# Side-chain requirements of a nanobody against a HigA2-like protein

The site on this Pseudomonas HigA2-like helix-turn-helix domain-containing protein posed a problem of mixed chemistry. Its largely helical surface set aromatic and aliphatic side chains among acidic and basic ones, so a binder had to cover nonpolar groups while accommodating charges of both signs. The structures and binding effects described here all came from computation rather than experiment.

Target sequence: MTESNQAFSSIWDALEDSPAEAENMRIRTSLMTAIRDFIEVRQLSQADAAQLFNVTQPRISELQRGKIDLFSVDRLINMLAQGGMHVEVSVKTAA

Starting nanobody (VHH) sequence: QVQLVESGGGLVQAGGSLRLSCGASGTGFRIYEDGWYRQASGKQRELVASITFFGDTDYADSVKGRFTISRDNAKNTVYLQMNSLKPEDTAVYYCKADVYRRGSTYDYWGQGTQVTVSS

Predicted complex (target, then binder):
């Protein structure tokens, strides 16, 4: 299963009171979705994913279930790097 | 605190359909996972369907293909579409949410809504 980052991005505009918080949550959601997609495409078990991303199995379960508040941007970037993925950042003015 | 309110239950003929809704009210929380459970008279409460924030679903074998769980994350609302209802589906249906608040996760339950399927 895959969902676009834009679908999740619009949810945060409705849920967060501040633009800064919404932006942070959008970024976390995007990074978590990338990890979830990687796990799905490779059909990794939770045990295999935990080993690949160098985290515990409960941590993979929390990520798969969307417990976004338990993950920092730093943690997610580190996990992606452990999985052999490159994170590219592009910044634009909002208007 | 978080309050969960179910609606949509009632009496329906076998083969009919109902749509249950569970809305969450309150402030300062986030819902990670929602589920529907049911308890028939004299039986233990059982999972019917669950859905995560990312939309991953799970169903009891007895309802697969007939029931569909969905959620609207922006409204903190979860739905259970119940088709091809059978008398065996008669039960009190409970909404459950796995809620993050104040740095921790907690289970919250609704009060339940009766579903009665007549032959």
């Amino acid at each position: 299963m895959t969902e676009s980052n834009q679908a999740f991005s619009s949810i945060w505009d409705a849920l967060e009171d501040s633009p800064a918080e919404a932006e942070n949550m959008r970024i976390r959601t995007s990074l978590m979705t990338a990890i979830r997609d990687f796990i799905e495409v490779r059909q990794l078990s939770q045990a295999d994913a935990a080993q690949l991303f160098n985290v515990t199995q409960p941590r993979i379960s929390e990520l798969q279930r969307g417990k976004i508040d338990l993950f920092s941007v730093d943690r997610l970037i580190n996990m992606l790097a452990q999985g052999g993925m490159h994170v590219e950042v592009s910044v634009k003015t909002a208007a | 605190q978080v309050q969960l309110v179910e609606s949509g239950g009632g009496l329906v003929q076998a083969g009919g359909s109902l749509r249950l809704s569970c809305g969450a009210s309150g402030t300062g929380f986030r819902i990670y996972e929602d589920g529907w459970y049911r308890q028939a008279s004299g039986k233990q409460r059982e999972l019917v369907a669950s859905i995560t924030f990312f939309g991953d679903t799970d169903y009891a074998d007895s309802v697969k293909g007939r029931f569909t769980i969905s959620r609207d994350n922006a409204k903190n609302t979860v739905y259970l579409q119940m088709n091809s209802l059978k008398p065996e589906d008669t039960a009190v249906y409970y909404c459950k949410a796995d809620v993050y608040r104040r740095g921790s996760t907690y289970d919250y339950w609704g009060q339940g809504t009766q579903v009665t399927v007549s032959s």

Residues were numbered sequentially along each chain, without an antibody numbering scheme. Initially, the binder's CDR1 met target Trp12, Glu16, Arg65, Lys67 and Asp69, while CDR2 lay against Phe8, Trp12, Met32, Arg36, Arg65 and Gly66. CDR3 touched target Asp69, and framework Asn73 touched target Ile11. Each candidate carried one new binder mutation and was compared with the best design so far, which it replaced only if it ranked higher.

## 1. Phe54Asp

Phe54Asp in CDR2 was predicted to impair binding. The phenyl ring had rested against target Phe8, Met32, Arg36 and Gly66, whereas the aspartate candidate could not be placed reliably. A small carboxylate probably suited this partly nonpolar patch poorly, despite the nearby arginine.

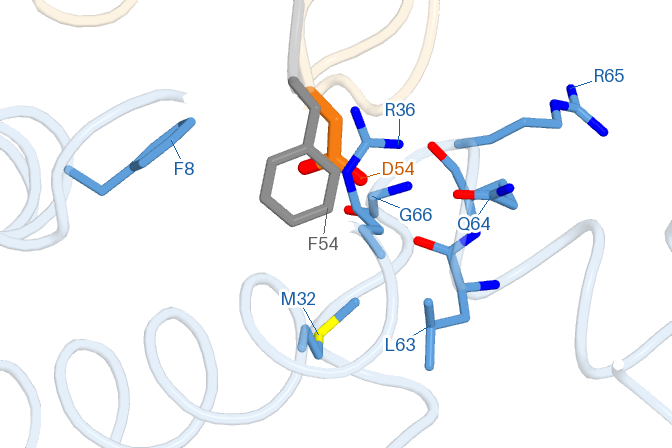
Phe54Asp overlaid on the earlier pose near target Phe8, Met32 and Arg36, with the old side chain gray, the new one orange and target residues blue. These views use one predicted model apiece and draw its polar contacts as dashes; only those that persist from model to model count as bonds in the text.

## 2. Arg102Ser

Arg102Ser left the ranking essentially unchanged. Neither side chain at this CDR3 position contacted the target consistently, which may explain why the positive charge was dispensable.

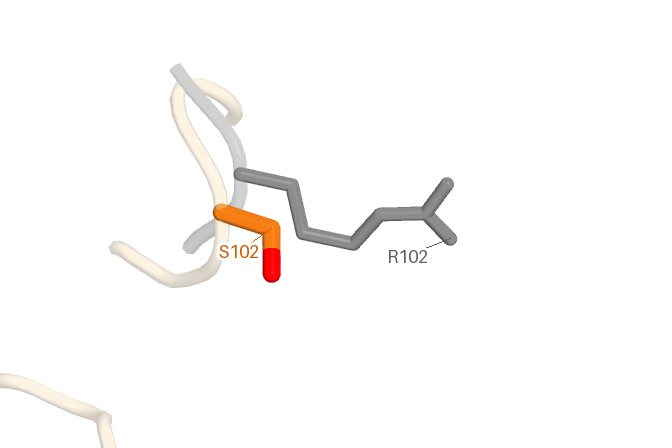
Arg102Ser, with no target residue close enough to be drawn.

## 3. Tyr32Ile

Tyr32Ile in CDR1 was predicted to improve binding and was carried forward. Tyrosine had touched target Lys67 and Asp69, hydrogen-bonding to the latter; isoleucine instead packed against Trp12 in a shifted pose.

Binder Arg30 lost its salt bridges to target Glu16 and Asp69 but reached Ala14. Binder Glu33 gained a salt bridge to target Lys67, and binder Phe53 met target Thr29. The benefit could have come from nonpolar contact with the indole, the wider rearrangement, or both.

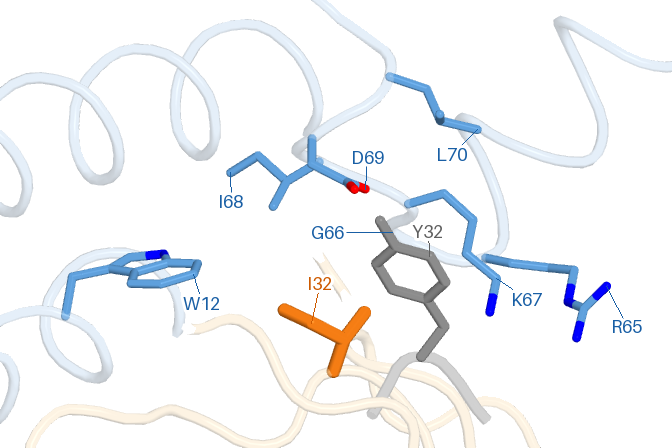
Tyr32Ile near target Trp12, Lys67 and Asp69.

## 4. Phe54Tyr

Phe54Tyr ranked lower. One added hydroxyl left the model without a dependable pose, suggesting that the ring's site among target Phe8, Met32, Arg36 and Gly66 lacked room or a partner for a polar tip.

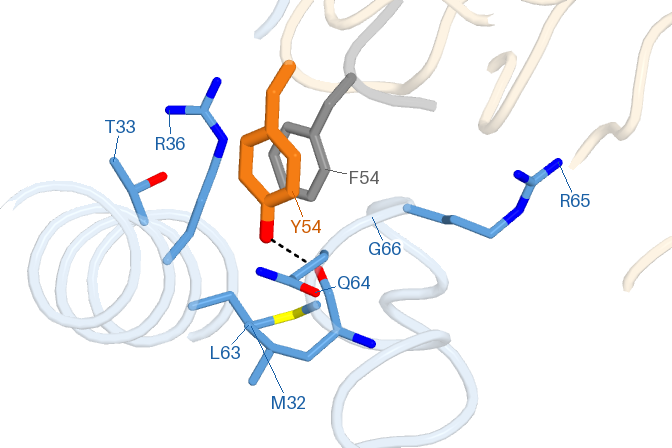
Phe54Tyr near target Met32, Thr33, Arg36 and Gly66.

## 5. Thr52Asn

Thr52Asn made no appreciable difference to predicted binding. Both small, neutral polar residues lay against target Arg65, so this CDR2 contact apparently did not require threonine's branched shape.

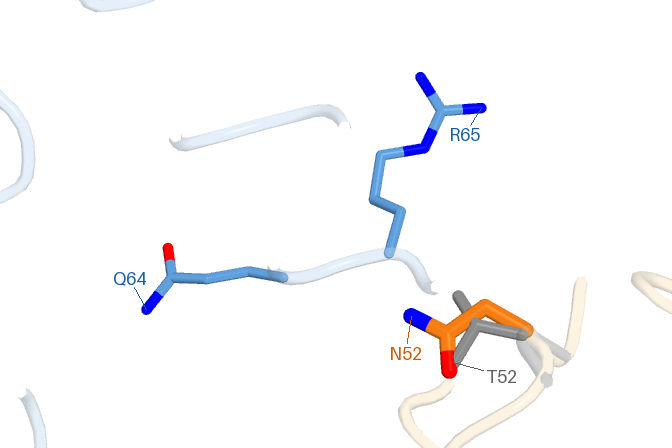
Thr52Asn beside target Gln64 and Arg65.

## 6. Tyr100His

The CDR3 mutation Tyr100His was superior by the score and joined Ile32 in the best design so far. In the shifted pose, tyrosine had contacted target Trp12, Glu21, Met25 and Asp69, hydrogen-bonding to Glu21. Histidine retained the Trp12 and Met25 packing and hydrogen-bonded to both Glu21 and Asp69. Its compact ring, with two nitrogens, seemed well matched to a nonpolar surface flanked by two carboxylates.

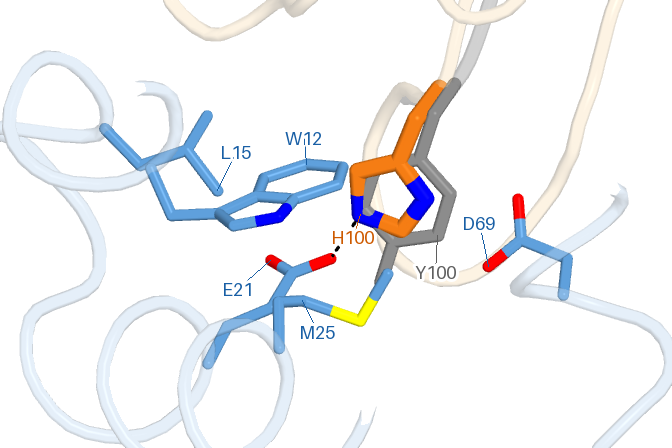
Tyr100His among target Trp12, Glu21, Met25 and Asp69.

## 7. Phe29Trp

With Phe29Trp, the candidate ranked about level with the best design so far. Either ring at this CDR1 position only grazed target Leu15, so the larger indole apparently added little useful contact.

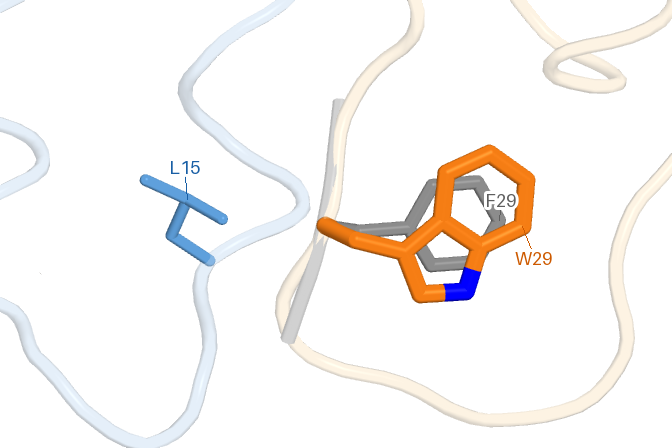
Phe29Trp near target Leu15.

## 8. His100Leu

His100Leu was predicted to diminish binding. Leucine still touched target Trp12, Met25 and Asp69, but its hydrocarbon side chain could not hydrogen-bond to Glu21 or Asp69. Binder Ile32 also lost contact with target Trp12. Nonpolar bulk alone thus appeared insufficient here.

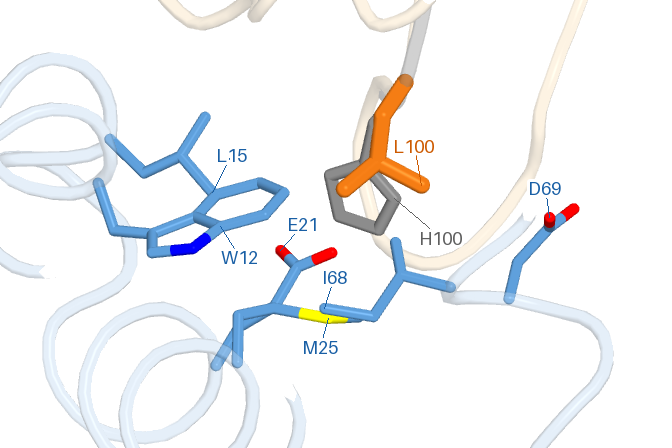
His100Leu among target Trp12, Glu21, Met25 and Asp69.

## 9. Arg30Ile

Arg30Ile in CDR1 was predicted to boost binding and was retained alongside Ile32 and His100. Arginine, already without its original salt bridges, had lain along target Ile11, Trp12, Ala14 and Leu15 and hydrogen-bonded to the Ile11 backbone. Isoleucine gave up that bond and the Ala14 contact but kept the three larger hydrophobic neighbors. It plausibly covered them without the cost of partly burying an unpaired charge.

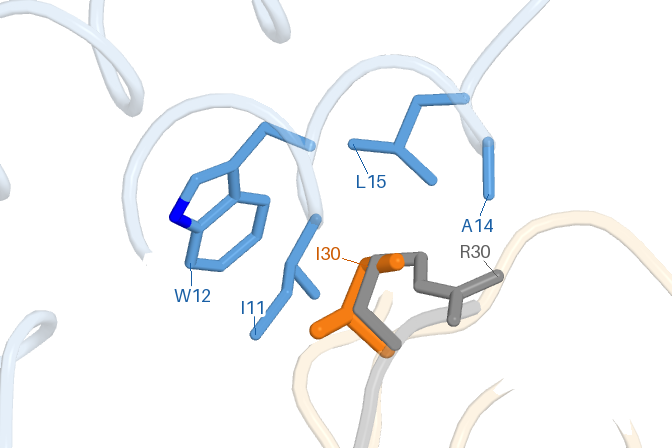
Arg30Ile against target Ile11, Trp12, Ala14 and Leu15.

## 10. His100Arg

His100Arg ranked far lower. Arginine formed salt bridges with target Glu21 and Asp69, both previously hydrogen-bonded to histidine, and still touched Trp12, but it no longer packed against Met25 or Glu21. Binder Ile30 gained contact with target Ala14. Charge pairing apparently could not compensate for the fit of the compact ring.

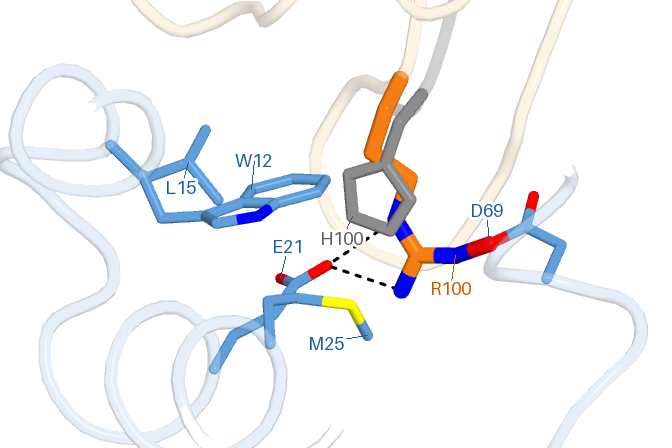
His100Arg among target Trp12, Glu21, Met25 and Asp69.

## 11. Phe54Val

Phe54Val was predicted to impair binding severely. The shorter side chain kept target Phe8, Arg36 and Gly66 but failed to reach Met32. Binder Phe53 lost target Trp12, and binder Asp56 lost its salt bridge to target Arg36.

New contacts formed from binder Thr52 to the target Arg65 backbone, Asp56 to Arg65, and Phe53 to Ile68. These evidently did not offset the losses, suggesting that the phenyl ring helped seat the whole CDR2 loop.

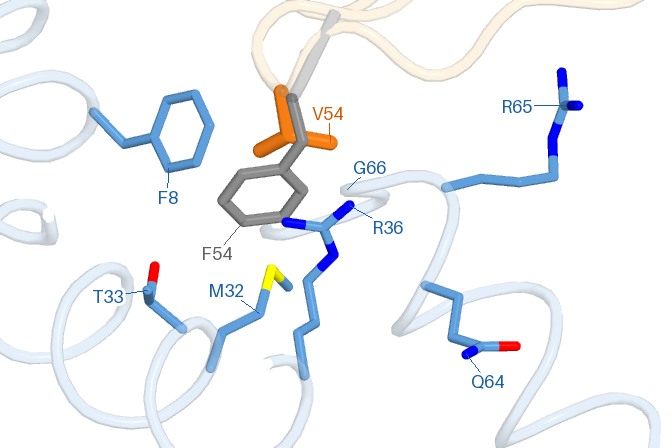
Phe54Val near target Phe8, Met32, Arg36 and Gly66.

## 12. Ile30Val

Ile30Val was comparable by the score, and isoleucine stayed. Valine preserved the contacts with target Ile11, Trp12 and Leu15, so a branched aliphatic residue one carbon smaller seemed sufficient.

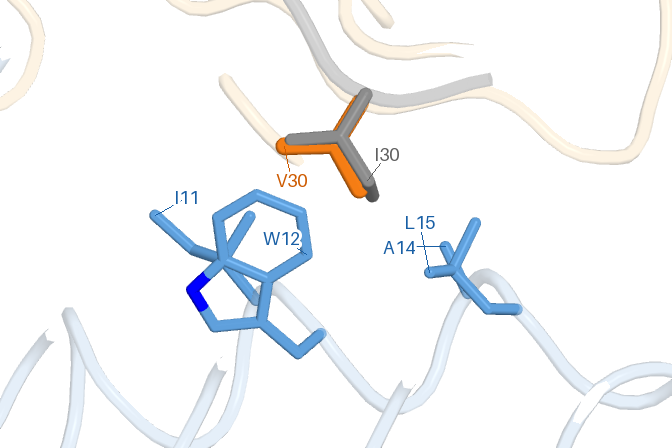
Ile30Val against target Ile11, Trp12 and Leu15.

## 13. Phe54Met

The Phe54Met candidate was markedly inferior by the score. Methionine reached the same four target residues, Phe8, Met32, Arg36 and Gly66, and its backbone hydrogen-bonded to Arg36, while binder Phe53 gained target Ile68. These contacts did not explain the drop. A flexible chain may have been a poor substitute for a flat, rigid ring.

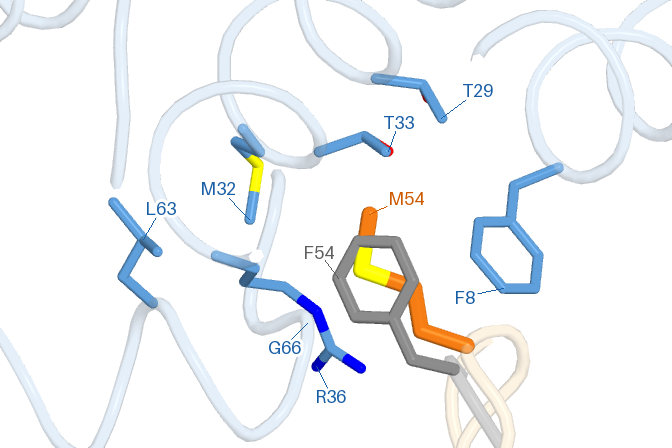
Phe54Met near target Phe8, Met32, Arg36 and Gly66.

## 14. Ile30Tyr

A large loss of binding was predicted for Ile30Tyr. Tyrosine kept target Ile11 and Leu15 and extended to Met25 and Ile68, but both it and binder Ile32 lost contact with target Trp12. The bulky ring probably disrupted packing around that tryptophan.

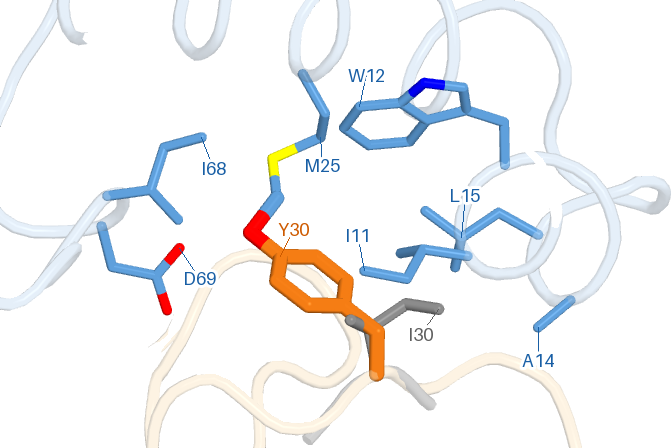
Ile30Tyr near target Ile11, Trp12, Leu15, Met25 and Ile68.

## 15. Gly103Leu

Gly103Leu in CDR3 ranked lower. The backbone hydrogen bond to target Glu21 persisted, leucine added packing against that residue, and binder Ile32 gained target Lys67. No lost contact accounted for the result, although the loop may have needed glycine's conformational freedom.

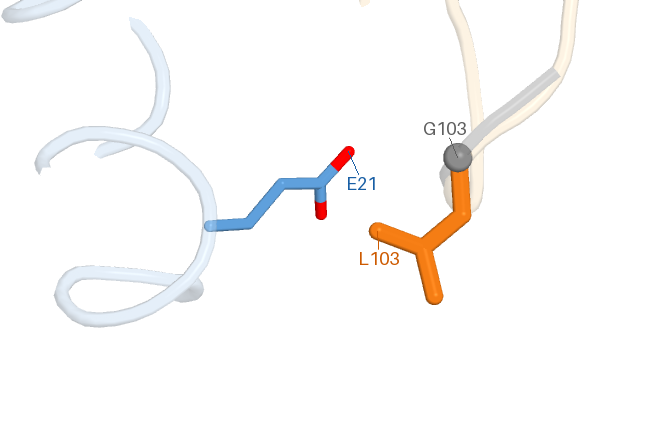
Gly103Leu beside target Glu21.

## 16. Ile30Asp

Ile30Asp was predicted to diminish binding sharply, and no trustworthy pose emerged. Isoleucine had covered target Ile11, Trp12 and Leu15, where a carboxylate would presumably shed water without finding a compensating charge.

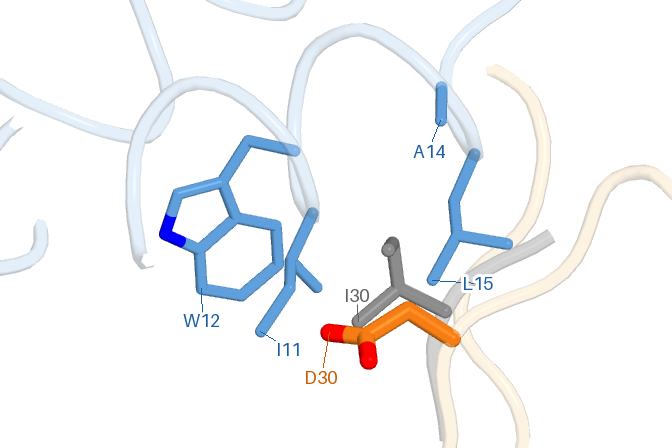
Ile30Asp near target Ile11, Trp12 and Leu15.

## 17. Gly28Ser

Predicted binding was much the same with Gly28Ser. Glycine at this CDR1 position had only brushed target Leu15, whereas serine hydrogen-bonded to Asp17. Such a peripheral bond may have offered little advantage over bonding to water.

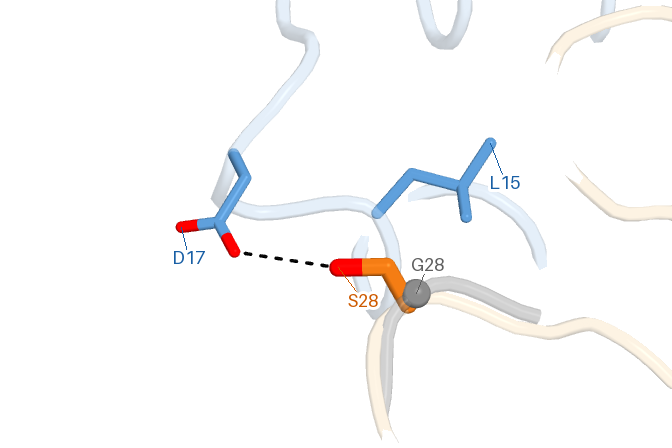
Gly28Ser near target Leu15 and Asp17.

## 18. Glu33Lys

Reversing a CDR1 charge with Glu33Lys gave a far lower rank. Glutamate had formed salt bridges with target Arg65 and Lys67; lysine made no persistent target contact, and the binder adopted a different pose. Repulsion from the basic pair was a likely cause.

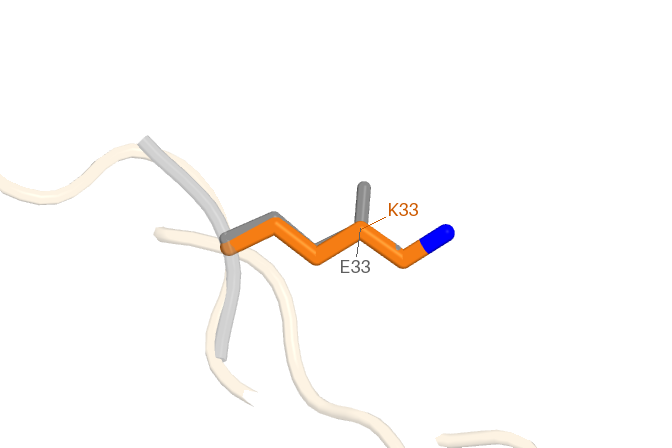
Glu33Lys with the old binder overlaid on the new pose and no target residue near enough to be drawn.

## 19. Thr52Glu

Thr52Glu was inferior by the score. Like threonine, glutamate packed against target Arg65, forming no salt bridge despite its charge. Binder Phe53 gained target Ile68 and Phe54 gained Thr29, but binder Ile32 and His100 both lost target Trp12. The longer, charged side chain may have nudged the binder away from the tryptophan.

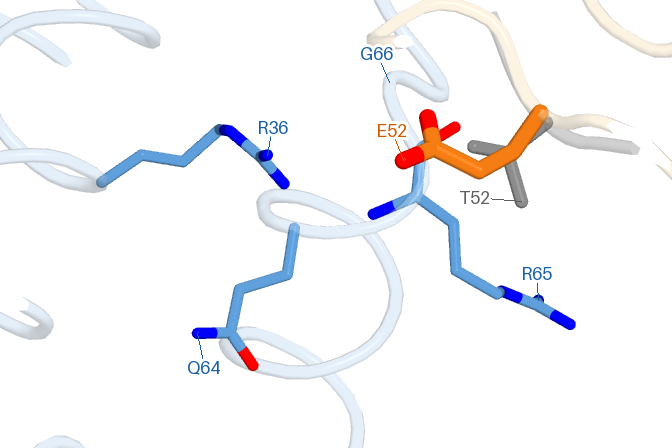
Thr52Glu near target Arg36, Gln64 and Arg65.

## The final design and the target's preferences

The best design overall was Arg30Ile + Tyr32Ile + Tyr100His. It ranked far higher than the starting nanobody, and its interface was predicted with moderate confidence.

Final sequence: QVQLVESGGGLVQAGGSLRLSCGASGTGFIIIEDGWYRQASGKQRELVASITFFGDTDYADSVKGRFTISRDNAKNTVYLQMNSLKPEDTAVYYCKADVHRRGSTYDYWGQGTQVTVSS

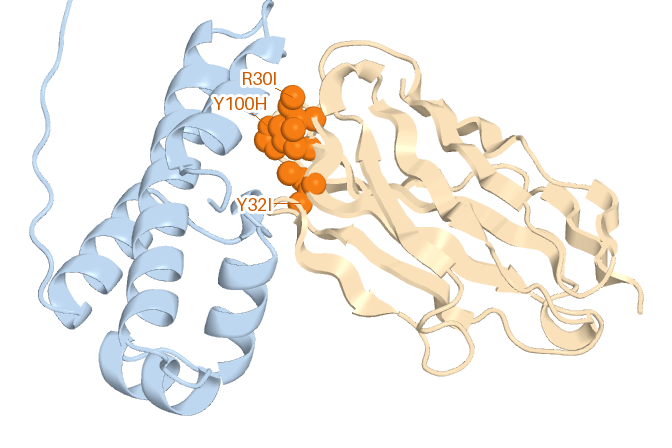
The final complex, with the target pale blue, the binder pale orange and side chains differing from the start shown as orange spheres.

The predictions favored enclosing target Trp12 with binder Ile30, Ile32, Phe53 and His100. Position 30 suited a compact, branched aliphatic residue, isoleucine or valine, and isoleucine outranked tyrosine at 32. At 100, histidine best combined ring packing with hydrogen bonds to target Glu21 and Asp69. At 54, phenylalanine outranked every replacement tried against the Phe8 and Met32 patch.

Around these nonpolar contacts, the predictions favored an acidic residue at binder position 33 facing target Arg65 and Lys67, a small neutral residue at 52, and glycine at 103. Binder Asp56 and Asp98 formed salt bridges with target Arg36 and Lys67, respectively, and binder Thr105 hydrogen-bonded to target Asp69, although none was tested by mutation. Positions 28, 29 and 102 tolerated the changes tried.

The computed outcomes argued against charge or aromatic bulk at 30, lysine at 33, glutamate at 52, leucine or arginine at 100, and leucine at 103. They also disfavored extra contacts gained at the expense of packing around target Trp12.